Student: A tryptophan sits on a helix at this site on the target, a PAS domain-containing sensor histidine kinase from Methylococcaceae.

The target sequence is: MKMESQEGIWVTDTDWVIFKVNQAFTHITGFSTAEALGQTPNLLRSERHDQGFYAALWHNVNTTGAWQGEIWNRRKNGEDYPAWTSITAVYGDDGAVIYYVGMQSDISQQKTAAAPIEQGLS

The starting nanobody is: QVQLVETGGGSVQAGDSLTLSCAASERIDSLNVTGWYRQVPGKEREPVAALINRSGSTNYADSVEGRFTISRDNAKNTMYLRMSSLKPEDTAVYYCAALRIISPGEPSEYWGQGTQVTVSS

A model of the two together, with the target as the first chain:
Amino acid sequence: MKMESQEGIWVTDTDWVIFKVNQAFTHITGFSTAEALGQTPNLLRSERHDQGFYAALWHNVNTTGAWQGEIWNRRKNGEDYPAWTSITAVYGDDGAVIYYVGMQSDISQQKTAAAPIEQGLS
Amino acid sequence: QVQLVETGGGSVQAGDSLTLSCAASERIDSLNVTGWYRQVPGKEREPVAALINRSGSTNYADSVEGRFTISRDNAKNTMYLRMSSLKPEDTAVYYCAALRIISPGEPSEYWGQGTQVTVSS
């Protein structure tokens, strides 16, 4: 069940190098496993956010162990899409980070469907 | 600035083996990821193999899994792609590549000039 979730998952080492993704990640982003492994999550960066946004995000993950919010990502085909994203540090027995895990839900359809139905403009 | 130089390309017959080498201008154990890509004219460059320095993990494209092996020799500052059971479909220009990561927002990519591999049926 969990391996077949709608959420795209990436896992990185402490150098932020992606070493695992799930099938949902490849479907949402358009990047194959071979294309994503060995990259950083910056692979998904869009031009919708400035450098300060990403700097604050990573600072928050490094200091508090988590970040959650909407990120506009970019698929391999160049399409920008909004994703509800959760990034979490995983700690070992000595309290040091051993992995970072990112989970994203592609919310592009929810935004499109909700906007025209509720108010005809939203 | 990292410079990468490939050698070992050439023409071989289907079923043969060939080993590509890539010499680096900096220590290869200081690079976060090293890997090989290939490109057929008119097509996008595609990943072939990657080696993640921290874990030692390797990743291969499905089309080469079980036939190709990525490795490195830190003492010789060289990385390798050993290609066995070669097929005409493996014909391409092969590039070695490396990634250095200072922070998640500042990865730097380095590429070699490429070496031609031609596999005749």
């Amino acid at each position: 069940m969990k391996m077949e979730s709608q959420e795209g998952i990436w896992v990185t080492d402490t150098d932020w190098v992606i070493f695992k993704v799930n099938q949902a990640f490849t479907h949402i982003t358009g990047f194959s496993t071979a294309e994503a492994l060995g990259q950083t999550p910056n692979l998904l960066r869009s031009e919708r956010h400035d450098q300060g946004f990403y700097a604050a995000l990573w600072h928050n993950v490094n200091t508090t162990g988590a970040w959650q919010g909407e990120i506009w990502n970019r698929r391999k085909n160049g399409e920008d899409y909004p994703a509800w994203t959760s990034i979490t540090a995983v700690y070992g027995d000595d309290g040091a980070v051993i992995y970072y895990v990112g989970m994203q839900s592609d919310i592009s359809q929810q935004k499109t469907a909700a906007a025209p139905i509720e108010q005809g403009l939203s | 600035q990292v410079q990468l130089v490939e050698t070992g390309g050439g023409s071989v017959q289907a079923g043969d083996s060939l080993t590509l080498s890539c010499a680096a201008s900096e220590r290869i154990d200081s690079l976060n990821v090293t890997g090989w890509y290939r490109q057929v004219p008119g097509k996008e460059r595609e990943p072939v193999a990657a080696l993640i320095n921290r874990s030692g993990s390797t990743n291969y494209a499905d089309s080469v899994e079980g036939r190709f092996t990525i490795s490195r020799d830190n003492a010789k500052n060289t990385m390798y792609l050993r290609m066995s059971s070669l097929k005409p479909e493996d014909t391409a220009v092969y590039y070695c590549a490396a990634l250095r990561i200072i922070s998640p927002g500042e990865p730097s990519e380095y590429w070699g000039q490429g070496t031609q591999v031609t596999v005749s049926s």

How do they meet?

Tutor: All structures and outcomes here are computed estimates, with nothing measured. That tryptophan, Trp58, joins target Trp16 against binder Pro104 in CDR3. In CDR2, binder Arg54 forms a salt bridge with target Asp15, while binder Ile52 covers target Val17 and Phe19. Numbering runs sequentially along each chain. Every round mutates the parent sequence, the best binder so far.

Student: What comes of histidine in place of Arg54, isoleucine in place of Asn59 and tyrosine in place of Pro104?

Tutor: Together they are predicted to be very damaging, leaving no reliable binding arrangement. Histidine, shorter and mostly neutral, probably cannot keep arginine's salt bridge, but any of the three could be responsible.

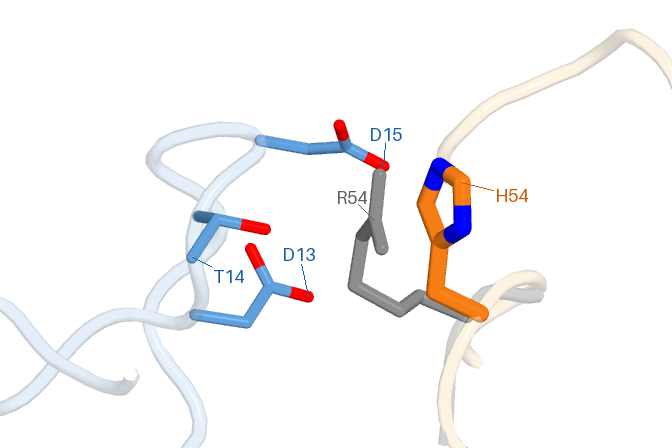
Histidine (orange) in place of Arg54 (gray) is overlaid on the parent's pose beside target Asp13, Thr14 and Asp15 (blue). Throughout, dashed lines are the polar contacts of just the one model drawn; the discussion ignores those that don't recur across predictions.

Student: And methionine in place of Ile52, with tyrosine in place of both Asn59 and Pro107?

Tutor: The prediction is severe damage, with the binder's placement uncertain. Binder Asn59 rests against target Leu37, where a ring may not fit.

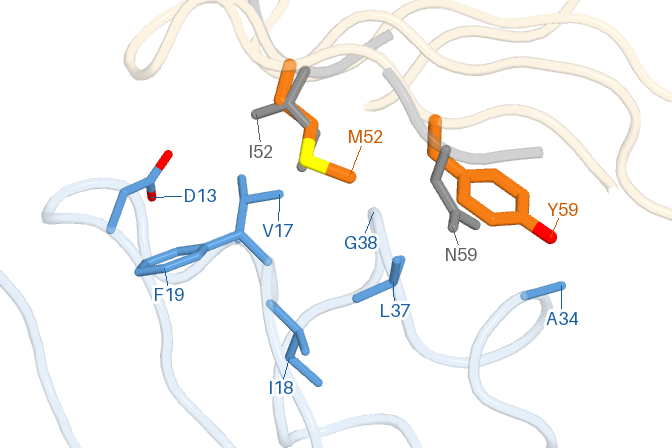
Methionine in place of Ile52 and tyrosine in place of Asn59 appear with target Val17, Phe19 and Leu37.

Student: What about phenylalanine in place of Leu31, threonine in place of Ser55 and aspartate in place of Glu106?

Tutor: These too are predicted to be very damaging, and no convincing complex emerges. Binder Glu106 only grazes target Gln51 and the others lack steady partners, so contacts don't explain it.

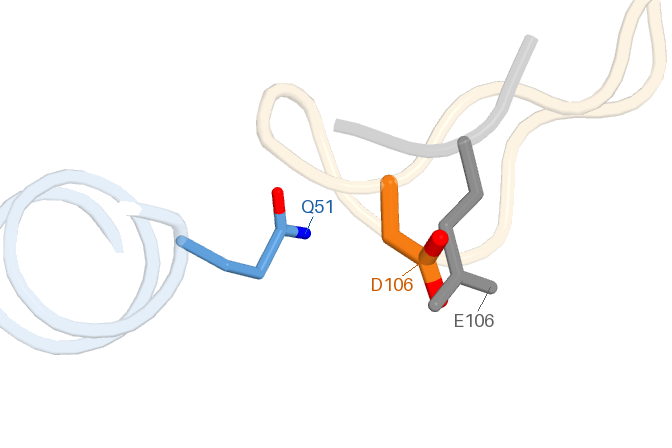
Aspartate in place of Glu106 is shown with target Gln51.

Student: Tyrosine in place of Ile52, histidine in place of Asn59 and serine in place of Gly105?

Tutor: Heavy damage is predicted, without a dependable pose. Tyrosine may be too bulky where isoleucine fits against the target's strand.

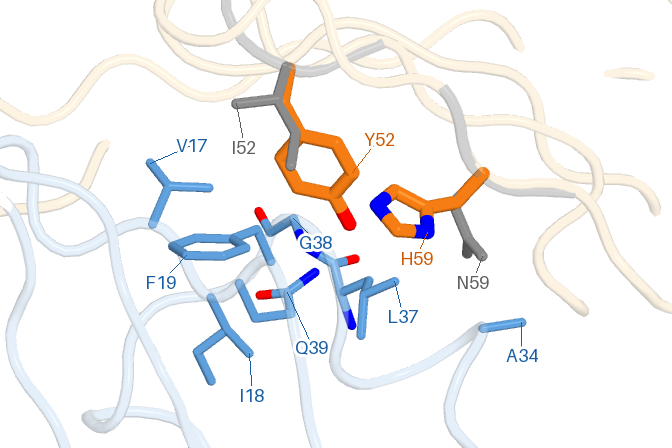
Tyrosine in place of Ile52 and histidine in place of Asn59 are overlaid near target Val17, Phe19 and Leu37.

Student: How about histidine in place of Arg54, tryptophan in place of Pro104 and threonine in place of Gly105?

Tutor: That set is predicted to be highly damaging, and its contacts are unresolved. Proline restricts a backbone and glycine permits unusual turns, so replacing both might reshape CDR3.

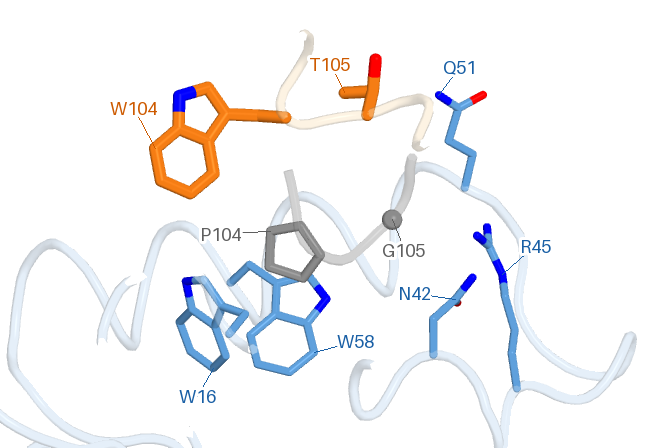
Tryptophan in place of Pro104 and threonine in place of Gly105 are overlaid near target Trp16, Arg45 and Trp58.

Student: Isoleucine in place of Arg54, with tyrosine in place of Gly105?

Tutor: The pair is predicted to be damaging. Where glycine skims target Asn42 and Arg45, tyrosine makes a backbone hydrogen bond to Arg45 and lies against target Gln51, Tyr54, Ala55 and Trp58. Isoleucine still touches target Asp13 and Asp15 but loses the salt bridge and a hydrogen bond to target Thr14. Binder Glu44 also loses its salt bridge to target Lys76. The losses may outweigh the gains.

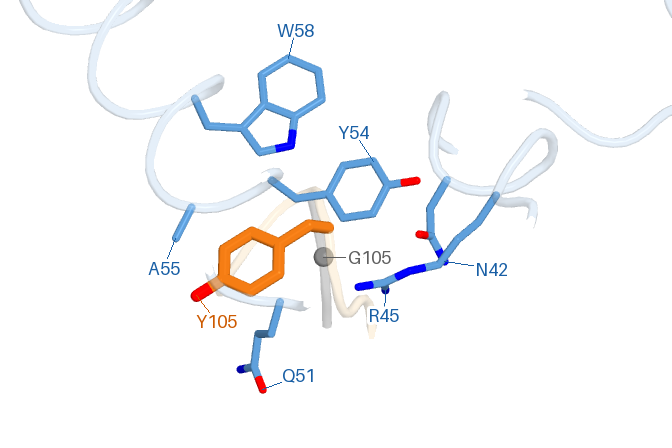
Tyrosine in place of Gly105 appears with target Arg45, Tyr54 and Trp58.

Student: Isoleucine in place of both Val33 and Pro104, plus leucine in place of Glu106?

Tutor: Those are predicted to be very damaging, with no trustworthy pose. Binder Val33 sits against target Val17 and Gly38, possibly with little room to grow, though losing the proline could also matter.

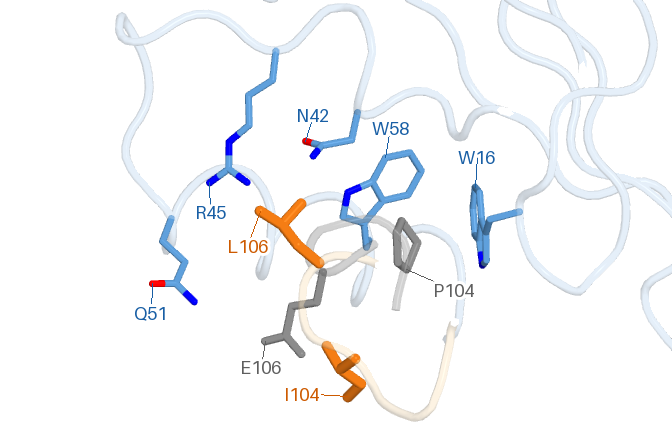
Isoleucine in place of Pro104 and leucine in place of Glu106 are overlaid near target Trp16, Gln51 and Trp58.

Student: What of methionine in place of Ile52 and tyrosine in place of Pro104?

Tutor: Again the predicted damage is large and the placement unclear. Both mutations replace compact residues on hydrophobic patches, suggesting that shape matters there.

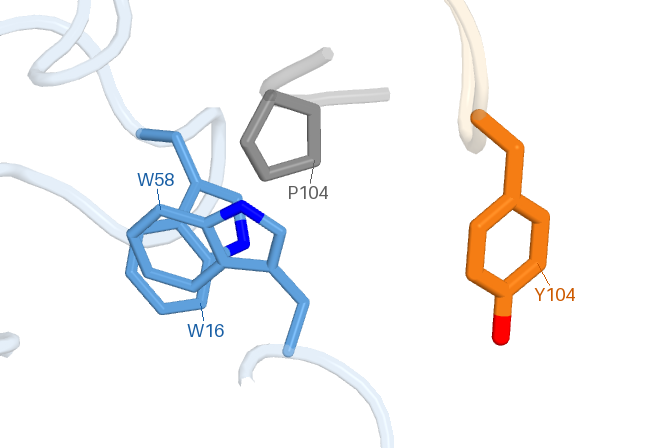
Tyrosine in place of Pro104 is overlaid beside target Trp16 and Trp58.

Student: Phenylalanine in place of Leu31, isoleucine in place of Arg54 and lysine in place of Leu99?

Tutor: This round is predicted to be severely damaging and yields no reliable complex. It removes arginine's polar contacts and may put an unpaired charge near target Gly38 and Gln39.

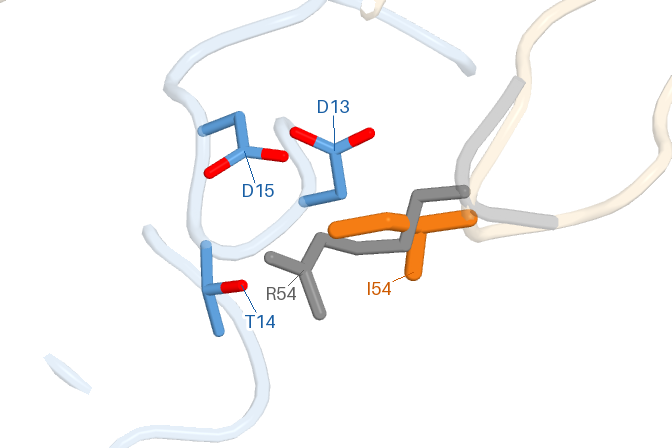
Isoleucine in place of Arg54 is shown with target Asp13, Thr14 and Asp15.

Student: Leucine in place of Arg54, with tryptophan in place of Gly105?

Tutor: This pair is predicted to be advantageous and enters the parent sequence. Leucine gives up the salt bridge but lies against target Asp13, Thr14 and Asp15. Tryptophan adds a backbone hydrogen bond to target Arg45 and meets the rings of target Tyr54 and Trp58. Aromatic packing plausibly helps, yet the similar isoleucine and tyrosine pair fares poorly, so exact fit seems important. Neither mutation can take sole credit.

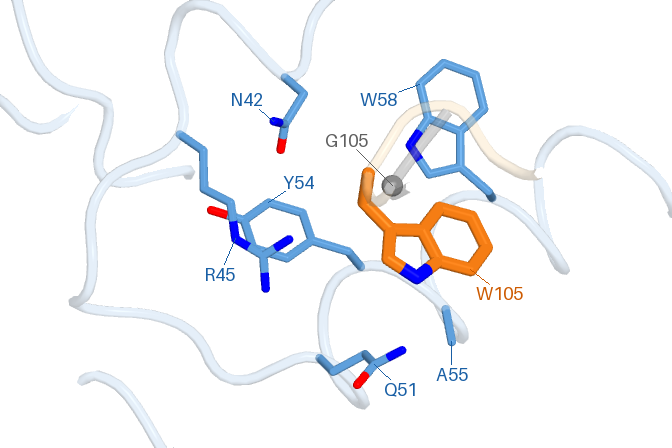
Tryptophan in place of Gly105 appears with target Arg45, Tyr54 and Trp58.

Student: And leucine in place of Ile52, with phenylalanine in place of Ile101?

Tutor: Against the new parent, they are predicted to be very damaging, with no settled pose. The isoleucines contact target Val17 and Thr40 respectively, and their branching near the backbone may suit those surfaces.

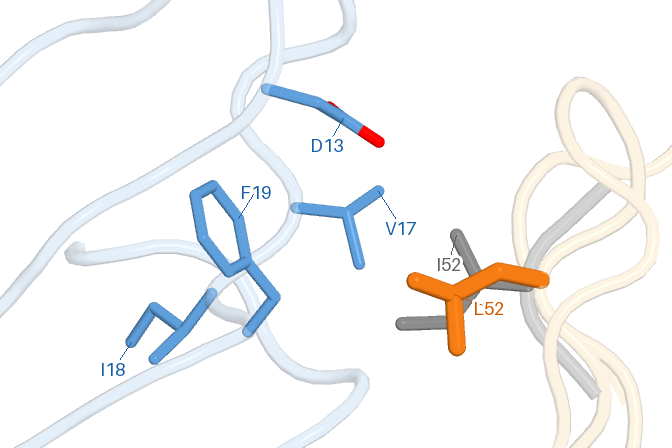
Leucine in place of Ile52 is overlaid near target Val17 and Phe19.

Student: Serine in place of Asn32 and phenylalanine in place of Leu99?

Tutor: Major damage is predicted, and the new contacts are uncertain. Serine may be too short to keep asparagine's hydrogen bond to target Asp15, while phenylalanine could crowd leucine's partner, target Gln39.

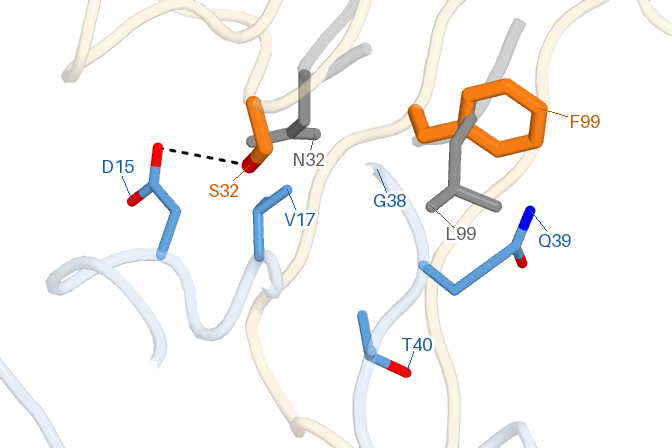
Serine in place of Asn32 and phenylalanine in place of Leu99 appear with target Asp15 and Gln39.

Student: What about serine in place of Asn59 and valine in place of Pro104?

Tutor: They are predicted to be damaging. Serine still touches target Leu37 and valine both target tryptophans, but proline's backbone hydrogen bond to target Thr40 disappears. A new salt bridge from binder Glu106 to target Arg45 apparently doesn't compensate.

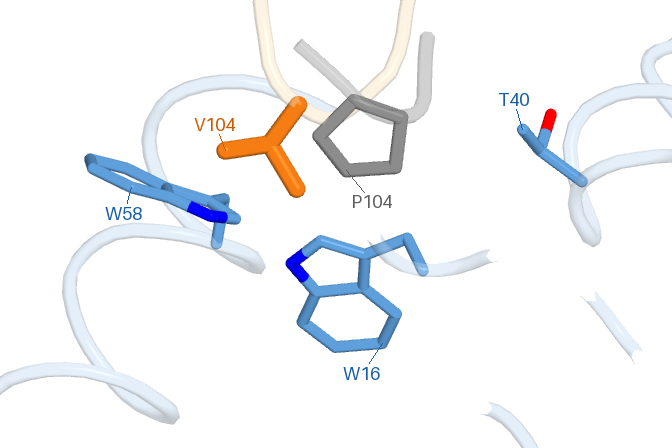
Valine in place of Pro104 is shown with target Trp16, Thr40 and Trp58.

Student: Glycine in place of Asn32, with arginine in place of Ser103?

Tutor: Damage is the prediction here. Glycine only brushes target Asp15 and Val17, and neither residue at binder position 103 finds a steady partner. The lost hydrogen bond to Asp15 is a plausible cause, even though a like-charge approach between binder Glu44 and target Glu35 also goes.

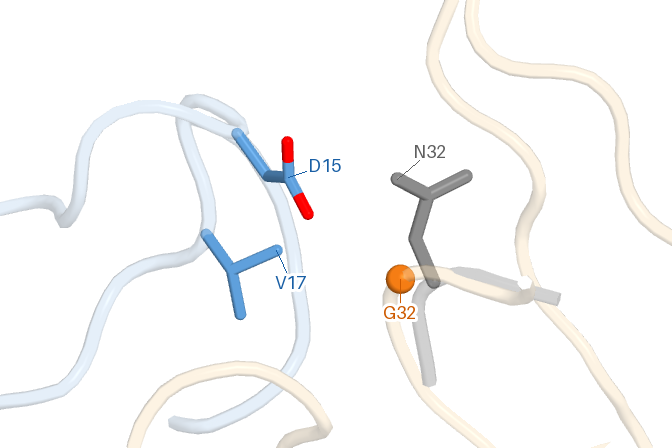
Glycine in place of Asn32 appears with target Asp15 and Val17.

Student: Threonine in place of Ser55, isoleucine in place of Ser57 and aspartate in place of Glu106?

Tutor: These are predicted to be advantageous, and all are kept. Neither serine has a steady contact, whereas threonine reaches target Asp13 and isoleucine meets target Phe19, which binder Ile52 also regains. Aspartate loses glutamate's hydrogen bond to target Gln51, and binder Glu44 is no longer close to target Glu35. Covering the hydrophobic Phe19 may drive the gain. The threonine and aspartate also appear in the damaging round with binder Phe31, but the different parent and added isoleucine prevent blaming that residue.

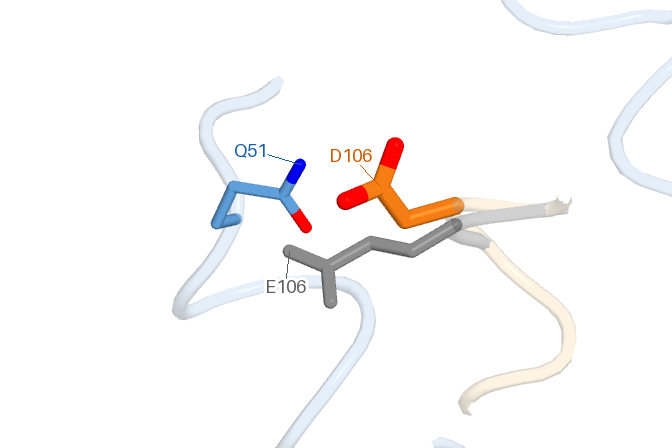
Aspartate in place of Glu106 is drawn beside target Gln51.

Student: Which design is best overall?

Tutor: This one, predicted to be far better than the start, with a confidently modelled interface. It carries Leu54, Thr55, Ile57, Trp105 and Asp106.

Its sequence is: QVQLVETGGGSVQAGDSLTLSCAASERIDSLNVTGWYRQVPGKEREPVAALINLTGITNYADSVEGRFTISRDNAKNTMYLRMSSLKPEDTAVYYCAALRIISPWDPSEYWGQGTQVTVSS

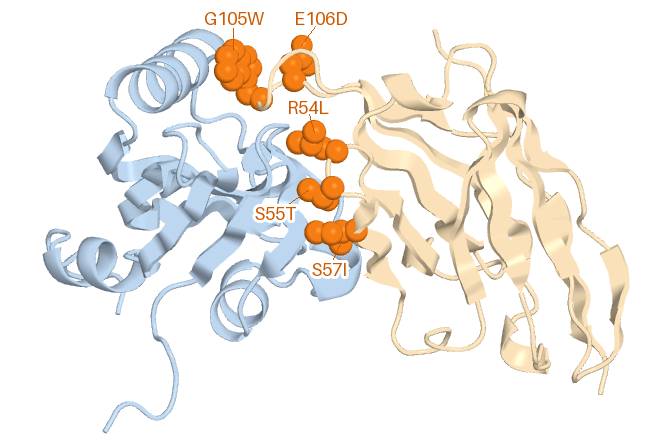
The whole complex shows the target in pale blue and the binder in pale orange, with side chains changed from the start as orange spheres.

Student: So what does this target want from a binder?

Tutor: The predictions favor binder Pro104 against target Trp16 and Trp58, with tryptophan at 105 along the helix bearing target Tyr54. In CDR2 they favor branched side chains: Leu54 and Thr55 by target Asp13, and Ile52 and Ile57 over target Phe19. Keep binder Asn32 for its hydrogen bond, Glu44 for its salt bridge, and Val33, Pro47, Asn59 and Ile101 for packing. Avoid replacing binder Asn32, Ile52, Asn59 or Pro104: every round that does so is predicted to be damaging, although none changes one of them alone.